The target was a helix-turn-helix family protein from Lysobacter, and the sequence used may represent a single domain. The site considered here lay in its C-terminal part and comprised helical segments and their adjoining loops.

Target sequence: MPNLATILKDEIARISRKECRRLVDPLKKQVAAQRQDIASLKRERDSLKREVAALNKALNKPGNKAVAAKPQAESEGRHRFSAAGLRTLRKKLGVSAEEFGKLIGASGQSVYNWEQEKARPRQALLQQIAALRGIGKRQAQKLLEAG

Starting antibody Fv: VH: EVQLQQSGAELVKPGASVKLSCTASGFPITFSFIHWVKQRPEQGLEWIGRIVPQLGEIKYDPKFQGKATITADTSSNTAYLQLSSLTSEDTAVYYCARENDDYYWGQGTTLTVSS VL: DIVLTQSQKFMSTSVGDRVSVTCKASQNISSGLAWYQQKPGQSPKALIYSASNRYSGVPDRFTGSGSGTDFTLTISNVQSEDLAEYFCQQDYSSLYTFGGGTKLEIK

Predicted structure:
Amino acid sequence: MPNLATILKDEIARISRKECRRLVDPLKKQVAAQRQDIASLKRERDSLKREVAALNKALNKPGNKAVAAKPQAESEGRHRFSAAGLRTLRKKLGVSAEEFGKLIGASGQSVYNWEQEKARPRQALLQQIAALRGIGKRQAQKLLEAG
Amino acid sequence: EVQLQQSGAELVKPGASVKLSCTASGFPITFSFIHWVKQRPEQGLEWIGRIVPQLGEIKYDPKFQGKATITADTSSNTAYLQLSSLTSEDTAVYYCARENDDYYWGQGTTLTVSS
Amino acid sequence: DIVLTQSQKFMSTSVGDRVSVTCKASQNISSGLAWYQQKPGQSPKALIYSASNRYSGVPDRFTGSGSGTDFTLTISNVQSEDLAEYFCQQDYSSLYTFGGGTKLEIK
């Protein structure tokens, strides 16, 4: 039956194409998303370049008092708050809620409330929480001993 | 990538003051211990003091009390060492170092005090 | 103040050897001792913290040992790039101090 060998070859080819699409399609979607992100970052880079050029030009004008333009908050990127992330961080540092509060200038009750999702830390405290992600248990202990 | 960049060499006269800088890149100095260390030829390393910028906590070796002033500016990610009433004994290389779970040293700043 | 004494000011060794640099504290500092390497013309680099823990990226031929008052940095299988001065430093006190240093020469 020569048609049987042809039918098997066709079916193997169909199954193989289906499995390749299943593996490749998620990667294509991820690549497309990354290309969109790159384009957005390029536009933001170009906008920031124009802003720097404008600020430099303003600073070179004689007789102007410099407007105190510190381009600070636009690149801030919102620090995301996650109560689970905070609990993980405090466990990593090996400190109590009160000790964690001492490091960032907050009360232990505030730290507890954030972990229980009863409140959210303000943006300034989120920046300090983010900076603590760069330290470990040994450094946290040294900081507590210093203060 | 992680760097401490110190200000350039200084040549100053006795009696003057100087302010040395140490700018961090690749990490915030907020929760770091930023140390200052003096090194003269044949005299090894002398710890001057350190600052924890977030805590505003500063410690000095007693030998440098009144000679050295350590400050930091978290917005520019920079620590400073000011030396006053300079004498020939202040001629040295001055290092900043960042203590965290890692420990990194700056490249050093040569200070020469000469009439 | 806590004085750290490195009694060997100079040492010579050969590539492939094992060498030990010692540091003695004037009082019990538990394990609050670190070791630094300074190659000629370079800034110091941290090797060891808490007497025996290597910093990230430090080769495992560098081994710290000791507690209390007597501490040792051992360099096994010495390499030519280990030509440097080695300093101990204590962080047991909030007022840090350094040892006088040990210059290691490679023949």

All structures and binding outcomes were computed, and none was measured experimentally. Binder residues carry the prefix H: (heavy chain) or L: (light chain), and target residues have no prefix. Numbering is sequential along each chain and follows no antibody convention. The starting design, which could not be placed reliably on the target, served as the first lead.

## Candidate 1: L:Tyr55Trp

The L:Tyr55Trp variant was expected to bind less tightly than the starting design. The swap enlarged an aromatic side chain in CDR-L2, but neither design had a dependable pose from which to explain the decline.

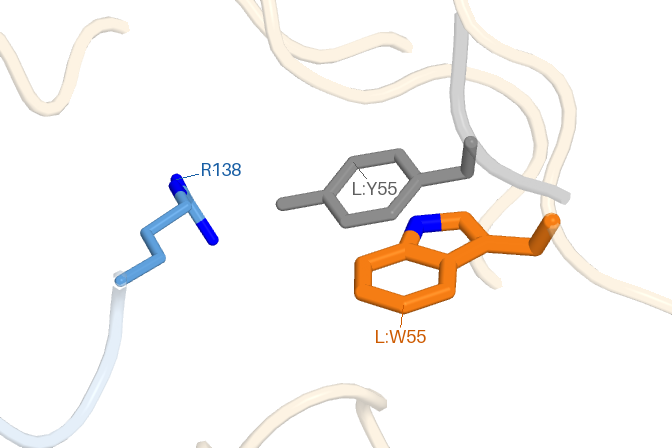
L:Tyr55Trp is shown with target Arg138, with the old side chain gray, the new one orange and the target blue, as in all close-ups. The close-ups each come from a single predicted structure, whose polar contacts are dashed; some don't hold up in repeat predictions, and the text doesn't count them.

## Candidate 2: L:Tyr49Asp

The L:Tyr49Asp variant was dropped, with worse predicted binding. A framework aromatic ring gave way to a short carboxylate. The binding mode remained uncertain, so no contact could be held responsible.

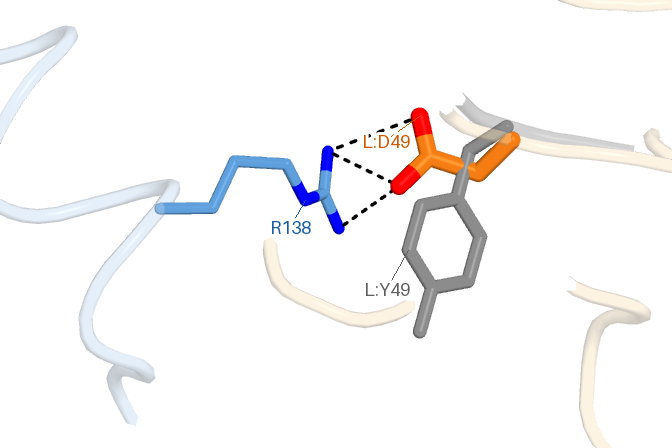
L:Tyr49Asp is shown with target Arg138, the old binder overlaid on the new pose.

## Candidate 3: H:Arg50Met

As a result of H:Arg50Met, predicted affinity decreased. This CDR-H2 swap exchanged a positive charge for a flexible nonpolar side chain and again yielded no interpretable interface.

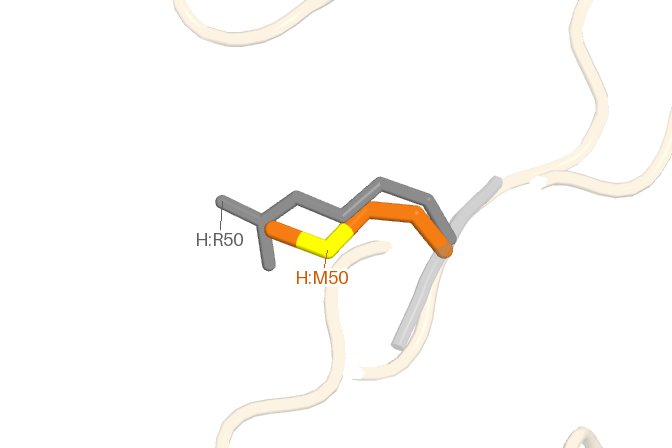
H:Arg50Met is shown with the old binder overlaid on the new pose and no target residue near enough to draw.

## Candidate 4: H:Gln54Arg

The computed affinity conferred by H:Gln54Arg far exceeded that of the starting design, and the variant became the current lead. A well-defined complex emerged, in which H:Arg54 of CDR-H2 hydrogen-bonded to the Ile104 backbone and both packed against and hydrogen-bonded to Gln128. Arginine reaches farther than glutamine and offers more hydrogen-bond donors, which plausibly let it bridge these separate helical segments.

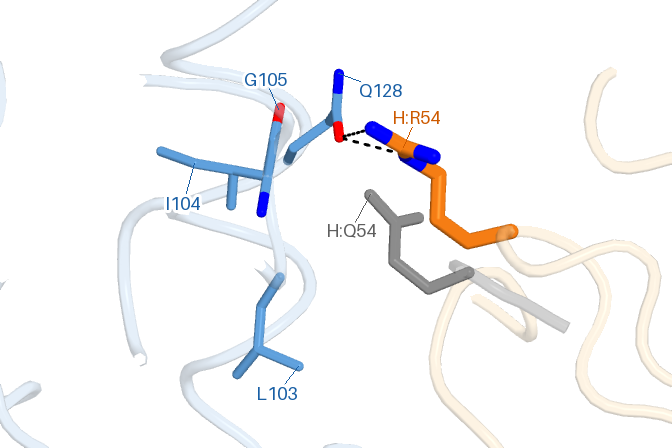
H:Gln54Arg is shown with target Leu103, Ile104, Gly105 and Gln128.

## Candidate 5: H:Phe31Ile

The H:Phe31Ile variant bound far worse than the current lead, according to the prediction. H:Phe31 of CDR-H1 had nestled among Leu103, Gln128, Ala131, Leu132, Ile135 and Leu143, a largely hydrophobic pocket. With isoleucine, the complex was no longer well defined. Hydrophobicity alone appeared insufficient, perhaps because a shorter, branched side chain could not fill the space occupied by the ring.

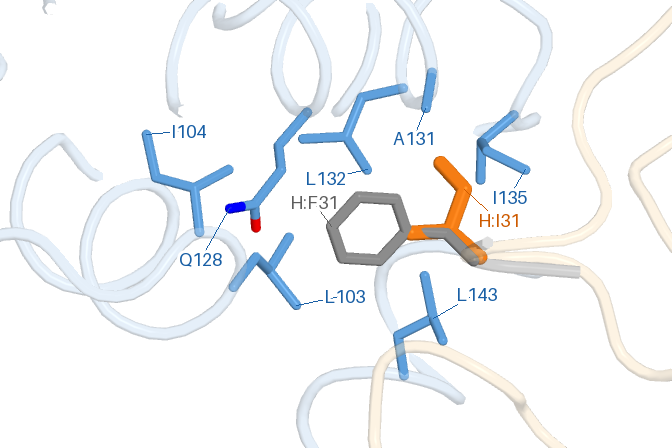
H:Phe31Ile is overlaid on the earlier pose with target Leu103, Gln128, Ala131, Leu132, Ile135 and Leu143.

## Candidate 6: H:Ser32Trp

The H:Ser32Trp variant was expected to bind much less tightly than the current lead. The CDR-H1 serine had only grazed Ile135, and the tryptophan variant could not be positioned reliably. A sparse contact need not imply free space, and the indole may have crowded the target or displaced neighbouring H:Phe31.

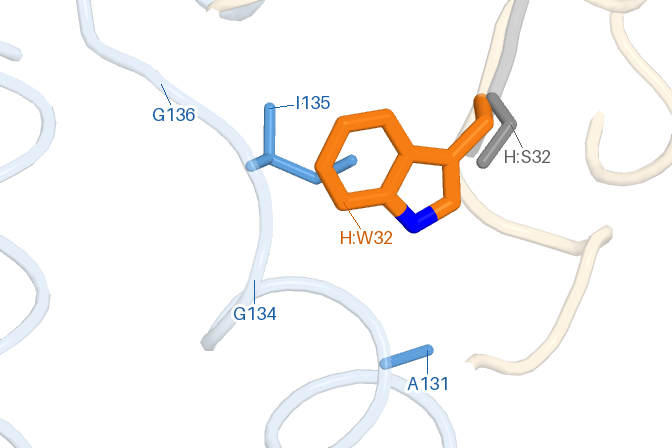
H:Ser32Trp is overlaid on the earlier pose with target Ala131, Gly134, Ile135 and Gly136.

## Candidate 7: H:Leu55Phe

The H:Leu55Phe variant was kept, with better predicted binding, and the swap joined H:Gln54Arg in the current lead. Leucine at this CDR-H2 position had rested against Ala146 alone, whereas phenylalanine also reached Leu103, Leu143 and Gly147. The larger ring probably extended the hydrophobic cluster around H:Phe31. Elsewhere, H:Arg54 gained a hydrogen bond to the Leu103 backbone and the H:Asp101 backbone gained one to Arg138, while H:Val52 lost its packing against Leu143.

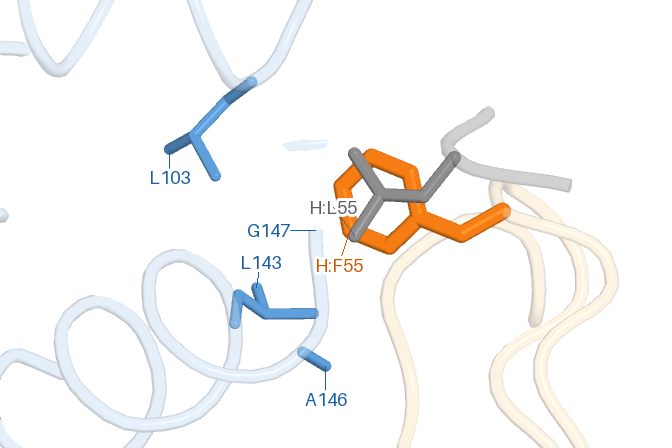
H:Leu55Phe is shown with target Leu103, Leu143, Ala146 and Gly147.

## Candidate 8: H:Asn100His

As a result of H:Asn100His, modelled affinity fell sharply. H:Asn100 of CDR-H3 had hydrogen-bonded to the backbones of Gly134 and Gly136 and packed against Ile135 and Gln139. Histidine lay against Gly134 and Ile135 and kept the main-chain bond to Gln139, but bonded to neither glycine. The compact amide seemed better matched to this loop's exposed backbone, and a new bond from H:Glu99 to Gln139 did not compensate.

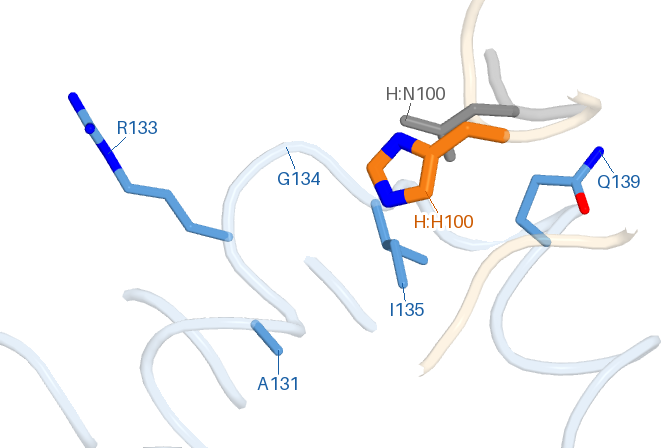
H:Asn100His is shown with target Gly134, Ile135 and Gln139, the old binder overlaid on the new pose.

## Candidate 9: H:Glu57Phe

The predicted affinity conferred by H:Glu57Phe trailed that of the current lead. The CDR-H2 glutamate had packed against Ala146, and phenylalanine added Gly147. Although other contacts formed at Leu143 and Gln139, H:Arg54 lost its bond to Leu103, and H:Phe55 parted from Leu143 and Ala146. The new ring may have competed with H:Phe55 for the same surface.

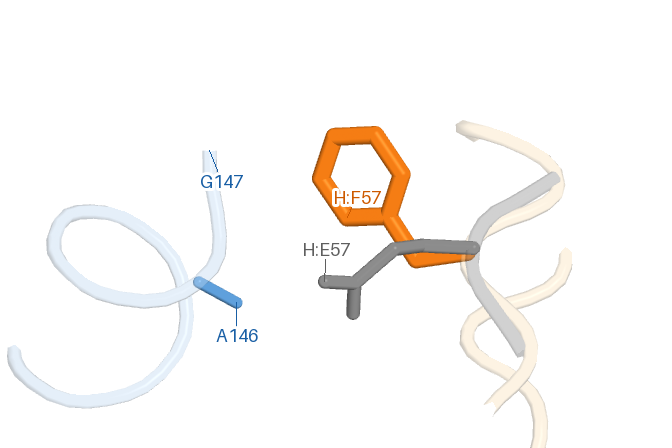
H:Glu57Phe is shown with target Ala146 and Gly147.

## Candidate 10: H:Phe33Tyr

The H:Phe33Tyr variant bound far worse, as modelled. Tyrosine preserved this CDR-H1 residue's packing against Lys142 and Leu143, added Gln139 and hydrogen-bonded to the Lys142 backbone. However, the salt bridge between H:Asp101 and Arg138 disappeared, along with some packing by H:Phe55 and H:Glu99. Accommodating the hydroxyl may have cost more than its bond returned, although the contacts did not clearly explain so large a loss.

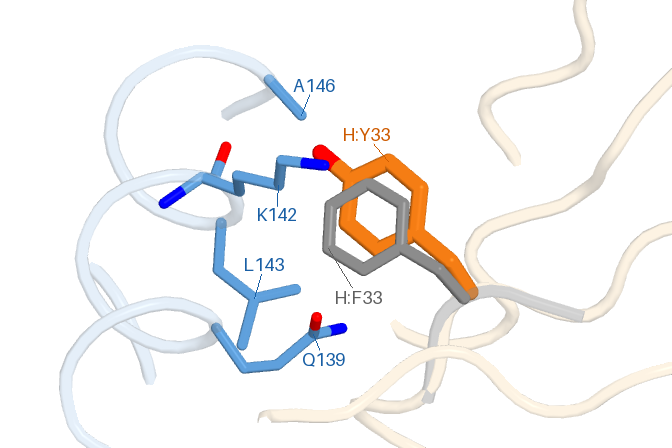
H:Phe33Tyr is shown with target Gln139, Lys142, Leu143 and Ala146.

## Candidate 11: H:Phe31Gln

The H:Phe31Gln variant was expected to bind much less tightly than the current lead. A polar amide replaced the ring in the pocket lined by Leu103, Leu132, Ile135 and Leu143, and no trustworthy pose remained. Together with the isoleucine result, this suggested a need for both the size and the nonpolar face of phenylalanine.

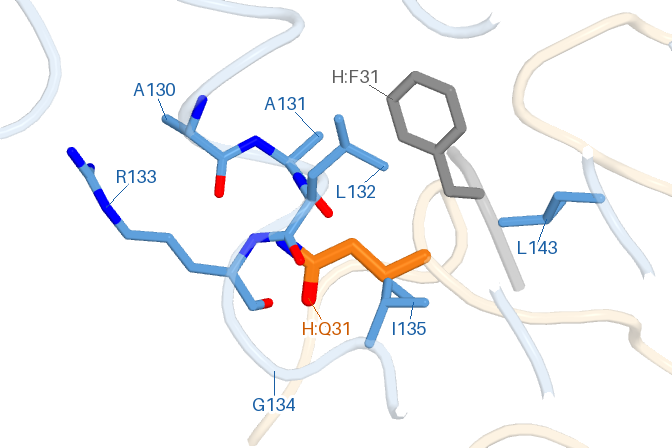
H:Phe31Gln is overlaid on the earlier pose with target Ala131, Leu132, Ile135 and Leu143.

## Candidate 12: H:Arg54Leu

The H:Arg54Leu variant was dropped, with far worse computed binding. A leucine side chain could not reproduce the hydrogen bonds to Gln128 and the backbones of Leu103 and Ile104, and the binder's placement became uncertain. Because glutamine had also failed to define a pose, the position probably depended on arginine's combination of reach, donors and charge.

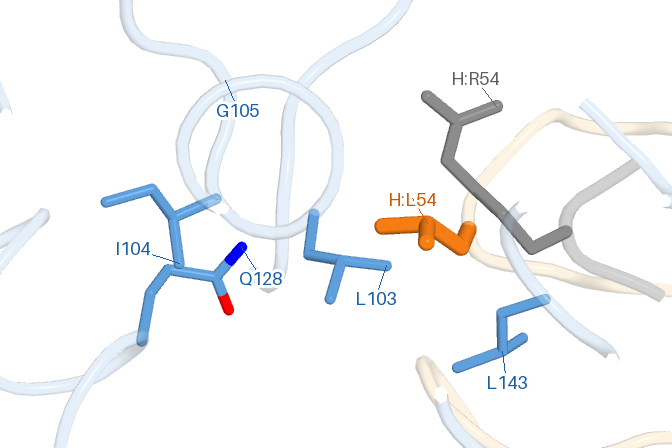
H:Arg54Leu is shown with target Leu103, Ile104, Gly105, Gln128 and Leu143.

## Candidate 13: H:Glu99Asp

As a result of H:Glu99Asp, predicted affinity decreased. The CDR-H3 glutamate had packed against Gln139 and formed a salt bridge with Lys142. Aspartate kept that bridge, added one to Arg138 and hydrogen-bonded to Gln139. However, H:Asn100 lost its bond to Gly136, and H:Asp101 its packing there. The shorter side chain may have drawn CDR-H3 away from the target loop.

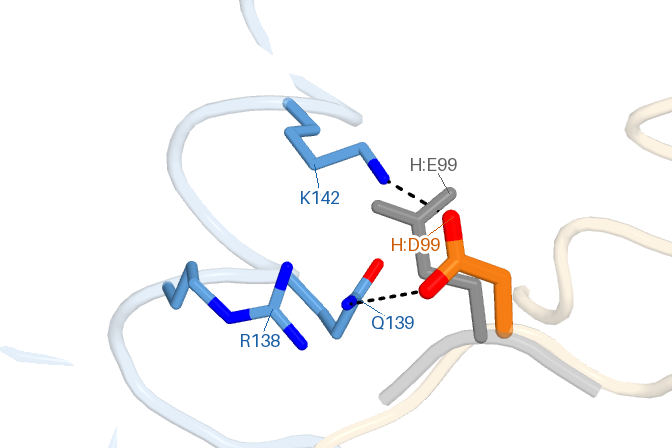
H:Glu99Asp is shown with target Arg138, Gln139 and Lys142.

## Candidate 14: H:Asn100Tyr

The modelled affinity conferred by H:Asn100Tyr fell short of that of the current lead. Tyrosine hydrogen-bonded to the backbones of Ala131 and Gly134, but the pose shifted, separating H:Pro28 and H:Thr30 from Ala131 and H:Phe31 from Ile135. Like histidine, it lacked the bond to Gly136, supporting the inference that rings fitted this loop less well than asparagine.

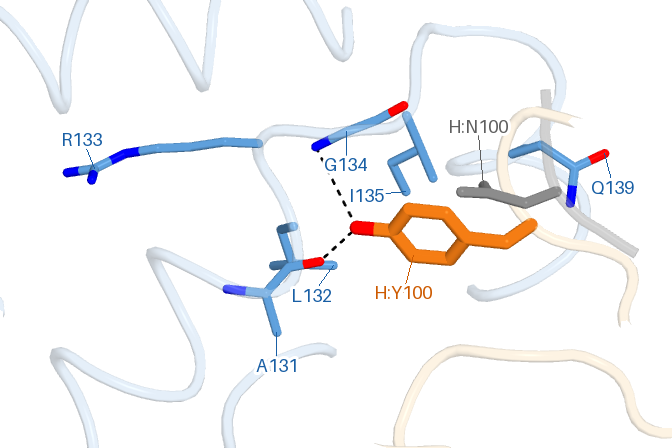
H:Asn100Tyr is shown with target Ala131, Gly134, Ile135 and Gln139, the old binder overlaid on the new pose.

## Candidate 15: H:Asp101Trp

The H:Asp101Trp variant bound far worse in the prediction. The CDR-H3 aspartate had packed against Gly136, hydrogen-bonded to the Lys137 backbone and engaged Arg138 through a salt bridge and a main-chain bond. Tryptophan left the binding mode unresolved. A small anion presumably suited this basic start of a helix better than a bulky neutral ring.

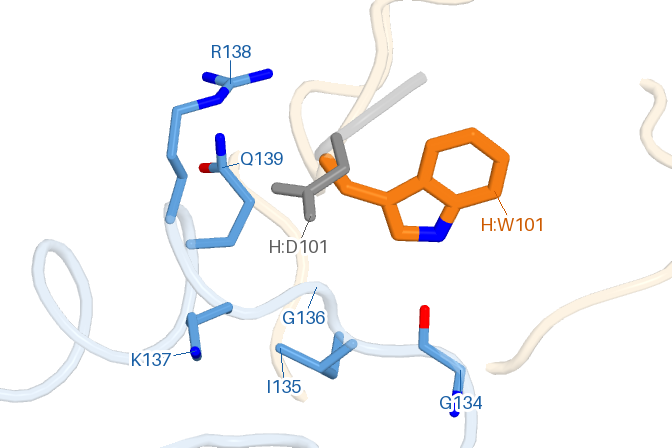
H:Asp101Trp is overlaid on the earlier pose with target Gly136, Lys137, Arg138 and Gln139.

## Candidate 16: L:Tyr49Asp

The L:Tyr49Asp variant, now built on the current lead, was expected to bind much less tightly. Tyrosine's packing against Arg138 was replaced by a salt bridge. Contacts around Gln139 rearranged, and H:Thr30 lost Ala131. The ring may have supported the arginine better than an ion pair could, since charged groups pay a price for shedding water. The swap was thus unfavourable in both backgrounds.

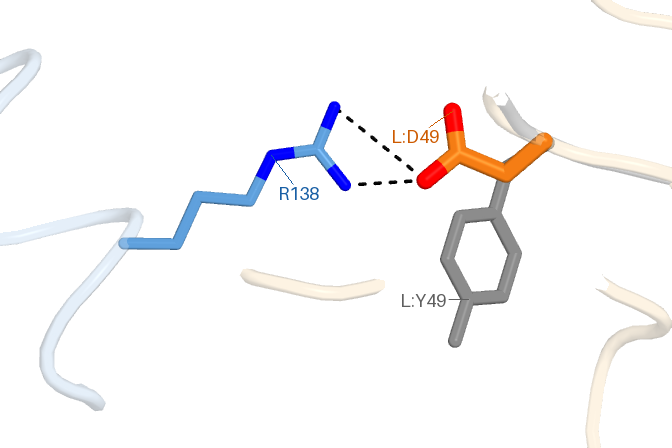
L:Tyr49Asp is shown with target Arg138, the old binder overlaid on the new pose.

## Candidate 17: L:Tyr55Asp

The L:Tyr55Asp variant was kept as the current lead, with better predicted binding. Tyrosine had only brushed Arg138, and aspartate made no persistent target contact. Gln139 gained hydrogen bonds with the backbones of H:Phe31 and H:Glu99 and exchanged packing with H:Glu99 for H:Phe33. Meanwhile, H:Phe55 lost Ala146, and the H:Asp101 backbone lost its bond to Arg138.

Similar rearrangements had accompanied L:Tyr49Asp, so the contacts alone did not explain the gain. Longer-range attraction to the basic target surface or reduced bulk may have helped, and either would be consistent with the earlier decline with tryptophan.

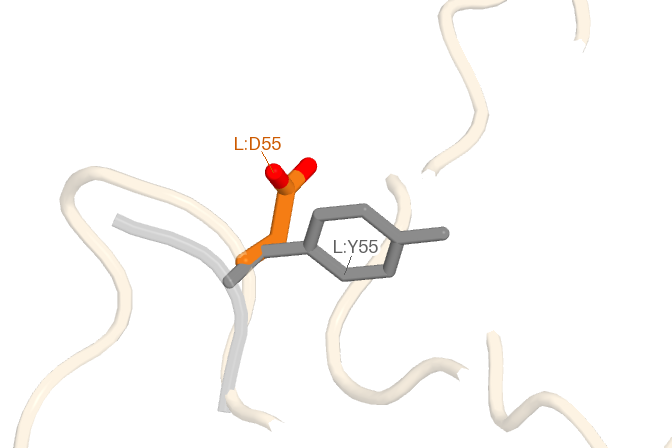
L:Tyr55Asp is shown with the old binder overlaid on the new pose and no target residue near enough to draw.

## Final design and target preferences

The best design combined H:Gln54Arg, H:Leu55Phe and L:Tyr55Asp. It had a confidently modelled interface and was predicted to bind far better than the starting design.

Final sequence: VH: EVQLQQSGAELVKPGASVKLSCTASGFPITFSFIHWVKQRPEQGLEWIGRIVPRFGEIKYDPKFQGKATITADTSSNTAYLQLSSLTSEDTAVYYCARENDDYYWGQGTTLTVSS VL: DIVLTQSQKFMSTSVGDRVSVTCKASQNISSGLAWYQQKPGQSPKALIYSASNRDSGVPDRFTGSGSGTDFTLTISNVQSEDLAEYFCQQDYSSLYTFGGGTKLEIK

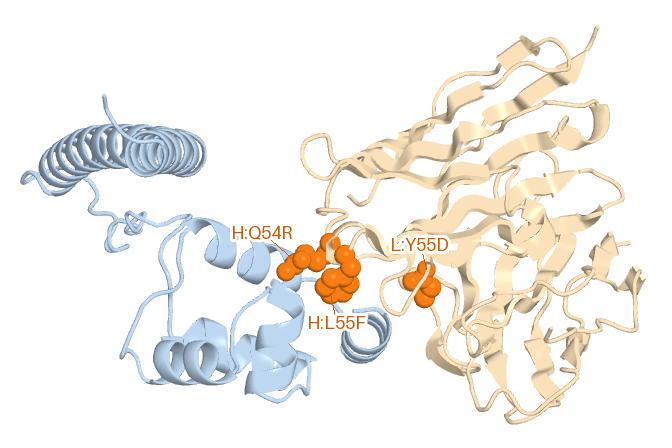
The final complex is shown with the target pale blue, the binder pale orange and side chains that differ from the start as orange spheres.

The predictions favoured a nonpolar core bordered by hydrogen bonds to the target's backbone. H:Phe31 filled the hydrophobic pocket, H:Phe33 and H:Phe55 extended the packing around Leu143, and H:Pro28 and H:Thr30 covered Ala131. The long donor H:Arg54 linked Leu103 and Ile104 with Gln128, while the compact amide of H:Asn100 held Gly134 and Gly136.

Acidic side chains were favoured along the basic helix. H:Glu99 paired with Lys142, and H:Asp101 bonded to the backbones of Arg138 and Gln139. L:Asp91 formed salt bridges with Arg138 and Lys142, and L:Tyr96 hydrogen-bonded to Lys142, although neither binder position was varied. Aspartate was also preferred at L:55, whereas L:49 did better with tyrosine.

The predictions disfavoured bulky rings at H:32, H:57, H:100 and H:101, a hydroxyl on H:Phe33, a shorter acid at H:99, and every replacement tried for H:Phe31 or H:Arg54. An added hydrogen bond or salt bridge often came with weaker predicted binding when established contacts were lost in exchange.